# Nanobody swaps against Nitrosococcus oceani ribonuclease HII

This site on ribonuclease HII from Nitrosococcus oceani mixes aliphatic side chains with amides and charged groups. A binder has to cover greasy surface without cutting polar neighbors off from water and leaving them unpaired.

Target sequence: MLLDGGILSTSVLGQRVAGVDEVGRGPLAGPVIAGAVILDPECPISGVKDSKQLTAPARERLAALIQAQAVAWALGRAEAAEIDQFNILQASLLAMERAISALSVVPDLVLVDGKHCPPTVCPVRAIVKGDQQIMAIGAASIVAKVARDAEMIAFEESYPGYGFGIHKGYPTRAHLAALKALGPCSIHRRSFRPVRRFLEA

Starting nanobody: QVQLQESGGGLVQAGGSLRLSCAASGSSLRKGLAGWYRQAPGKQREFVAISIRQTTVSAGSVKGRFTISRDNAKNTVYLQMNSLEPEDTAVYYCNVEFLRNDYWGQGTQVTVSA

Computed backbone of the complex, before any changes:
């Protein structure tokens, strides 16, 4: 392990920094999913910074690499019903709390993307645009996105006709048209305005 | 009462170095979260580096160039800034968490000329 803040000593402590981010605040359907990732500082992973520019297969390969080389990683989720019960902000924080709690290794510090910290006994700090500045947060974002995308693709089979395999639940023209034609299904977030307006017609 | 005194800012040419200091009074930094943030004109305040105990993390934009450290005997946190670039021009703020409250210094100006 390397040095703390540039003050050098012959003793080196292991530092376990968990990066946390969520995916899926904007969709009209499906869960919000959070990732928590503790990276090995001696094993940098290239491509995390530019992951939003990657094709889906490339991002999947990057997620697999992160999962193979991370010291620890975990996912947490909050379902559409929980989003409706609490609200999207609180559901996102719940998903993050669940991801942190599911880590097989207790982190020394938790860095969370955004402005709000989930409840945790670990030292925690929110970092605005943290996915652009902290490798572990970027890694968490990638793992969470790949997991959420895979689940939404699988939902296409369970809820045919909405287009979940393509739009991943986001409010595209195709999704809104499907809502008009078919009405909401069980994974739609009934508290979200574009969904709620179809509940009583 | 927690008070933070920042020093070490100033004008420097690109490629140069500065060391910022943040001396704390009214709290111990030994076990606390301390960090540096910066704000360029017209932009939001952004994270630069954080320290807690022996754990440190730096923003990707400054990784390898900026190093946060602390001296617990002097109750002071430092930011060593090397290979400075004009994009590093900003007001730099010290931040400390004590008893679940955030405390901020008044800021010190760093200006990097081309």

All structures and binding outcomes here come from prediction, not measurement. Numbering is sequential along each chain and follows no antibody scheme. Each trial makes swaps in the reference, meaning the best nanobody so far.

## CDR2 and the target's strands

Trial 1 makes Ile52→Phe + Thr55→Ile in CDR2. The starting design has no reliable docking position, so the old contacts are unknown. The predicted call is enhanced binding. Phe52 rests against target Leu109 and Pro123, and Ile55 against target Gln15, Val17 and Leu109. The added nonpolar surface probably covers this patch better, though neither swap is tested alone. Both enter the reference.

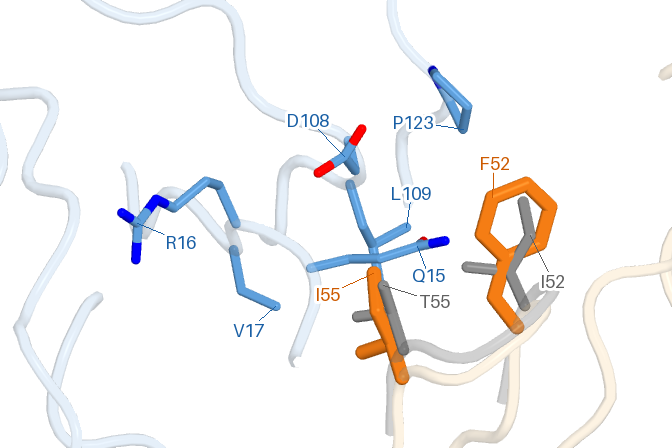
Ile52→Phe + Thr55→Ile, with old side chains gray, new ones orange, and target residues including Gln15, Val17, Leu109 and Pro123 blue. Only one of the repeated predictions is pictured each time, with dashes for its possible hydrogen bonds; the text follows the consensus of the predictions, so the two can differ.

Trial 2 makes Ile50→Gln + Ile55→Leu + Ala59→Asn. In the reference, Ile50 touches target Leu111, Ile55 covers the patch around target Val17, and Ala59 meets target Gln133. The combination is predicted to be strongly unfavorable, and no dependable pose remains. An amide against leucine may be costly, as may the altered branching at position 55.

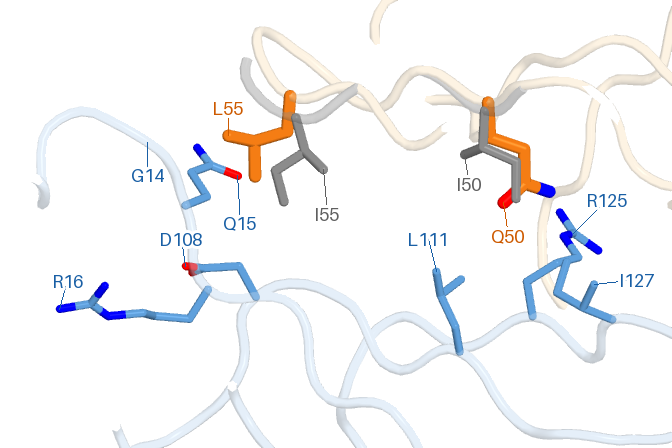
Ile50→Gln + Ile55→Leu, overlaid on the reference pose near target Gln15, Leu111 and Ile127.

Trial 3, Ile50→Phe + Ser58→Lys, changes the partner of target Leu111 and a serine that grazes target Gln133. It yields a binder expected to grip far less firmly than the reference. Its placement is uncertain, but the ring may be too bulky, and the lysine could also contribute.

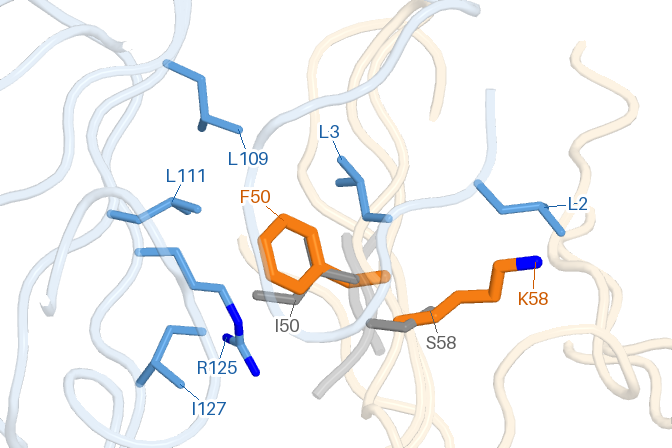
Ile50→Phe + Ser58→Lys, with target residues including Leu109, Leu111 and Ile127.

## Around target Arg125 and Gln133

Trial 4 makes Phe52→Arg + Glu97→Tyr + Asp102→Ser. Phe52 lies on target Leu109 and Pro123, while both CDR3 acids form salt bridges with target Arg125. The modelled interface is much less stable, with no trustworthy pose. Putting a charge on nonpolar surface and removing the arginine's acidic partners are both plausible causes.

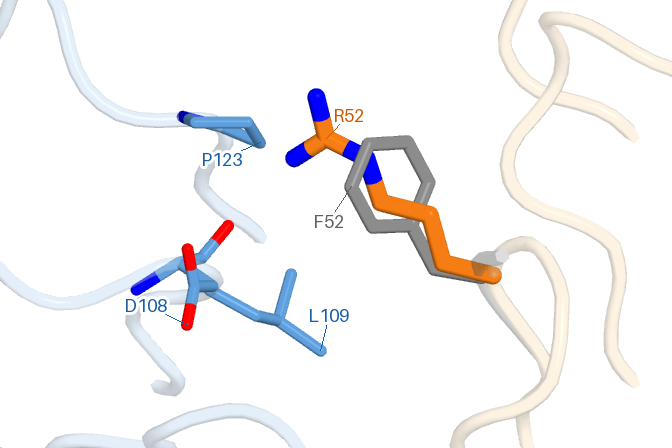
Phe52→Arg, overlaid on the reference pose beside target Asp108, Leu109 and Pro123.

Trial 5, Ala59→Arg + Asp102→Lys, replaces a small contact with target Gln133 and a salt bridge to target Arg125. Predicted affinity falls far below the reference, and new contacts cannot be assigned. Lys102 would probably repel the target arginine, while Arg59 may need more room than is available.

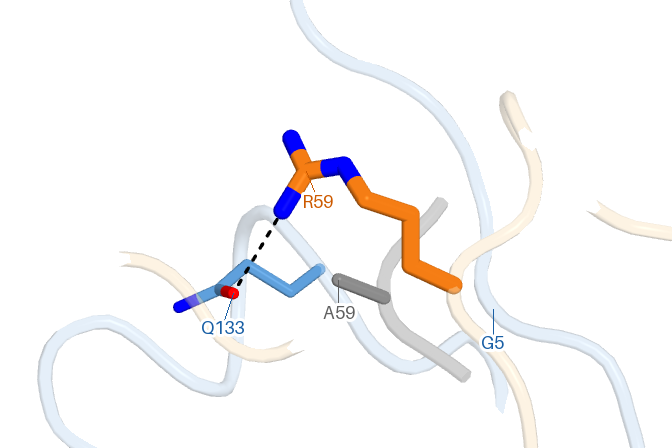
Ala59→Arg, with target Gly5 and Gln133.

## CDR1 and CDR2 across the target's strands

Trial 6 makes Leu33→Lys + Phe52→Tyr. Leu33, in CDR1, leans on target Arg125, and Phe52 on target Leu109 and Pro123. The predicted call is greatly reduced binding, without a settled pose. Tyrosine keeps the aromatic ring, so a positive charge beside the arginine is the likelier culprit, although the two effects are not separated.

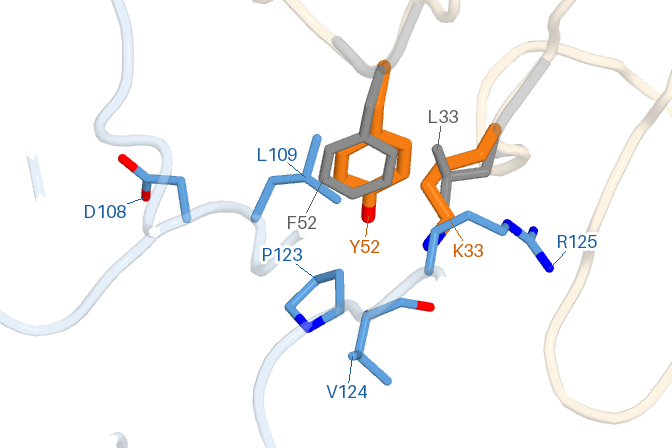
Leu33→Lys + Phe52→Tyr, overlaid on the reference pose near target Leu109, Pro123 and Arg125.

Trial 7, Leu33→Gln + Val57→Phe, changes the same neighbor of target Arg125 and a CDR2 valine seated on target Leu111 and Ile134. The pairing with the target is computed to be very unfavorable. No reliable geometry emerges. The ring may overfill the valine's space, and glutamine offers less nonpolar surface than leucine.

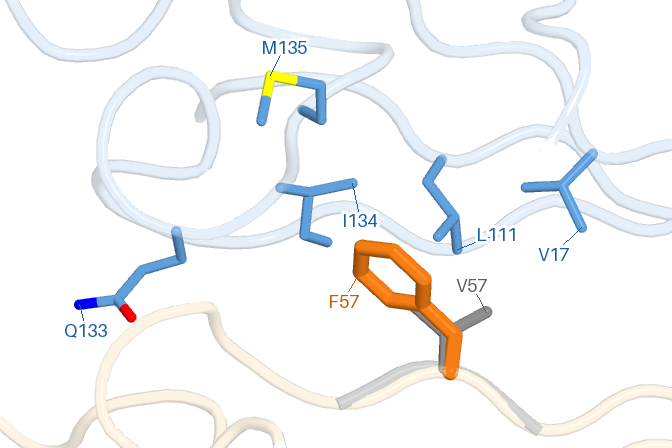
Val57→Phe, overlaid on the reference pose near target Val17, Leu111 and Ile134.

Trial 8 makes Arg53→Leu + Val57→Phe. Arg53 in CDR2 has no lasting target contact, whereas Val57 touches target Leu111 and Ile134. This binder is predicted to grip much less firmly, and its docking is again unresolved. Phe57 is common to this trial and the previous one, which supports crowding without proving it.

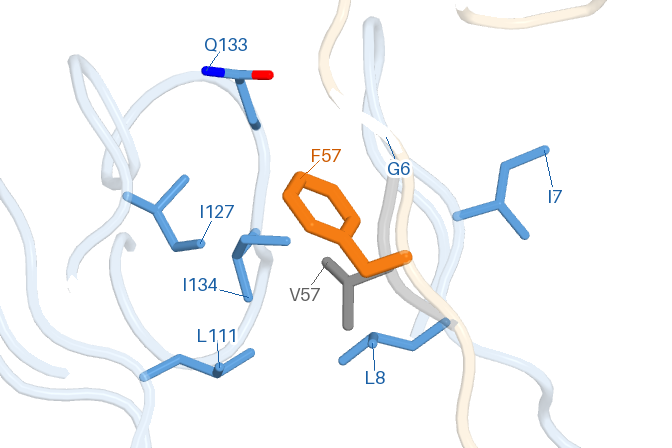
Val57→Phe, with target residues including Leu111, Ile127, Gln133 and Ile134.

## Target Gln15 and Leu111

Trial 9 makes Ile50→Leu + Gln54→Thr in CDR2. Ile50 sits against target Leu111, and Gln54 only brushes target Gln15. The resulting interface is predicted to be far more stable. Leu50 keeps the leucine contact, and Thr54 hydrogen-bonds to target Gln15. In the binder's framework, the Gly60 backbone and the Ser61 backbone and side chain gain hydrogen bonds to target Gln133. A shorter polar residue and different branching may together let the loop seat better. Both swaps are carried forward.

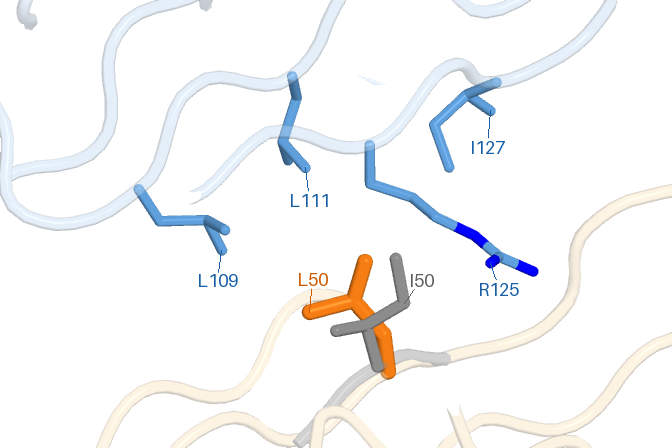
Ile50→Leu, with target Leu109, Leu111, Arg125 and Ile127.

Trial 10, Thr54→Gln + Arg100→Leu, replaces the hydrogen-bond partner of target Gln15 and a CDR3 arginine that just reaches target Thr120. Computed affinity drops sharply against the new reference, leaving no credible pose. Losing the threonine's bond probably matters, but an earlier reference docks with Gln54, so Leu100 may share the cost.

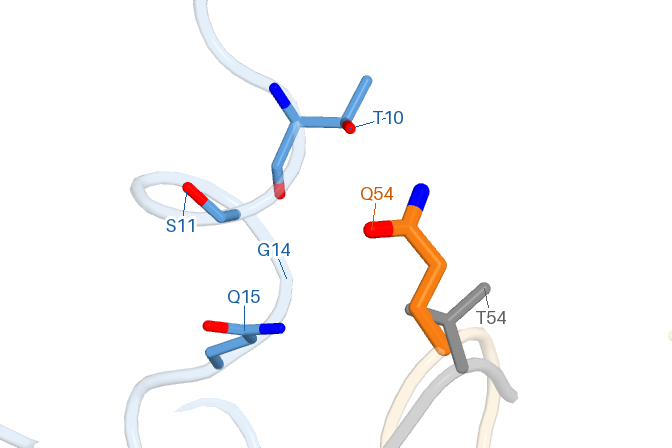
Thr54→Gln, with target Thr10, Ser11, Gly14 and Gln15.

Trial 11 makes Leu50→Ser + Thr54→Asp, at the contacts with target Leu111 and Gln15 respectively. The prediction calls for much weaker binding and cannot place the nanobody reliably. Serine is probably too small and polar to cover the target leucine, and charged aspartate lacks threonine's hydroxyl donor.

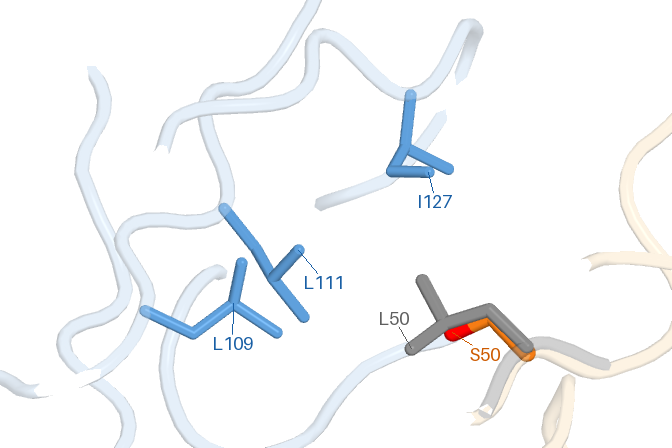
Leu50→Ser, overlaid on the reference pose beside target Leu109, Leu111 and Ile127.

## CDR1 and CDR3 at target Arg125

Trial 12 makes Leu29→Ile + Leu33→Ile + Glu97→Asp. Leu29 in CDR1 has no consistent partner, Leu33 rests on target Arg125, and Glu97 pairs with that arginine's charge. The swaps yield a binder expected to grip more firmly. Ile29 still lacks a steady contact, Ile33 lightly touches target Leu109, Val124 and Arg125, and Asp97 keeps the salt bridge. The shorter acid may hold it with less flexibility, but these contacts do not clearly explain the gain. All three swaps join the reference.

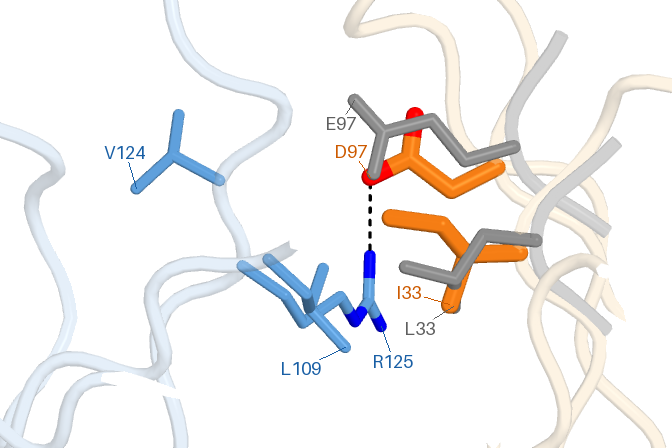
Leu33→Ile + Glu97→Asp, with target Leu109, Val124 and Arg125.

## CDR2 and CDR3 against the target's loops

Trial 13 makes Leu50→Ser + Thr54→Val + Asp102→Thr. Leu50 covers target Leu111, Thr54 now bonds to target Gln15 through both backbone and side chain, and Asp102 bridges to target Arg125. The modelled interface becomes far less stable and has no definite arrangement. Valine mimics threonine's shape without its hydroxyl, so a hydrogen bond, a nonpolar contact and a charge pair are probably lost together.

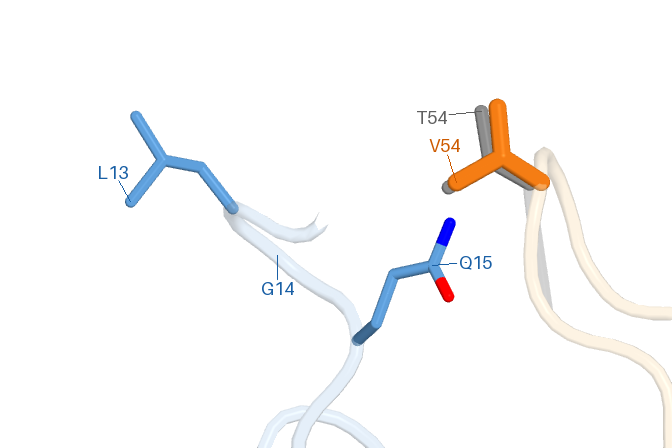
Thr54→Val, overlaid on the reference pose beside target Leu13, Gly14 and Gln15.

Trial 14, Phe52→Glu + Thr54→Gln, replaces the ring on target Leu109 and Pro123 and the threonine bonded to target Gln15. Predicted affinity decreases steeply, and the new contacts are unknown. Glutamate probably suits the nonpolar patch poorly, particularly with target Asp108 nearby, and glutamine may be too long to reproduce the threonine's bonding.

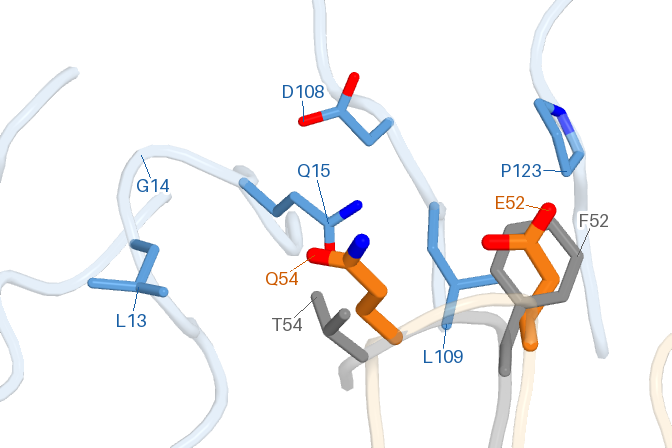
Phe52→Glu + Thr54→Gln, with target residues including Gln15, Asp108, Leu109 and Pro123.

Trial 15 makes Phe52→Tyr + Thr54→Ser + Arg100→Asn. Phe52 and Thr54 have the contacts just described, while Arg100 now hydrogen-bonds to the backbone of target Thr120 and lies against target Val124. The predicted call is reduced binding, though the nanobody still docks. Tyr52 retains the contacts with target Leu109 and Pro123, Ser54 only skims target Gln15, and Asn100 finds no steady partner. The loss therefore seems to arise at positions 54 and 100, and the reference stands.

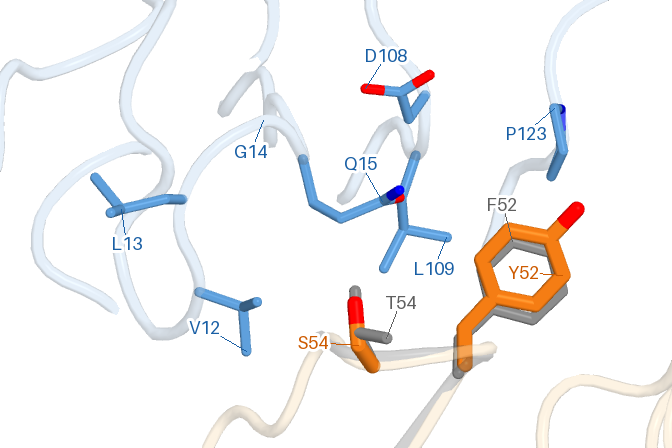
Phe52→Tyr + Thr54→Ser, with target residues including Gln15, Leu109 and Pro123.

## The whole interface

The best design is the one from trial 12, predicted to bind far better than the start and with a confidently modelled interface. It carries Leu29→Ile + Leu33→Ile + Ile50→Leu + Ile52→Phe + Gln54→Thr + Thr55→Ile + Glu97→Asp.

Final nanobody: QVQLQESGGGLVQAGGSLRLSCAASGSSIRKGIAGWYRQAPGKQREFVALSFRTITVSAGSVKGRFTISRDNAKNTVYLQMNSLEPEDTAVYYCNVDFLRNDYWGQGTQVTVSA

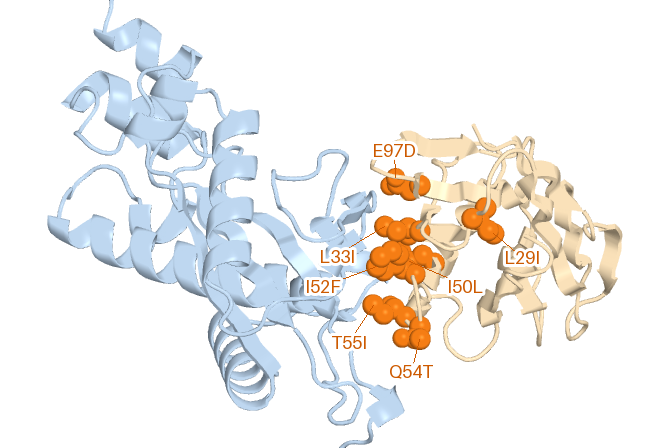
The whole complex, with the target pale blue, the binder pale orange, and side chains that differ from the start as orange spheres.

The predictions favor a closely fitted nonpolar CDR2: Leu50 on target Leu111, an aromatic ring at position 52 on target Leu109 and Pro123, Ile55 on target Val17 and Leu109, and compact Val57 on target Leu111 and Ile134. Framework Phe47 extends this surface onto target Ile127 and Ile134.

Around that core, they favor a partner for each key polar group. Binder Thr54 serves target Gln15, while framework Glu46, Gly60 and Ser61 bond to target Gln133 beside the binder's small Ala59. Target Arg125 takes salt bridges from acids at binder positions 97 and 102, plus hydrogen bonds from binder Tyr37 and Asn95. Binder Arg100 reaches the target Thr120 backbone.

Disfavored binders carry polar or aromatic residues at 50, charge at 52, bulk at 57 or 59, or polar residues at 33, or they give up Thr54, Arg100 or the CDR3 acids. Every trial combines swaps, so each of these preferences is an inference from the combinations.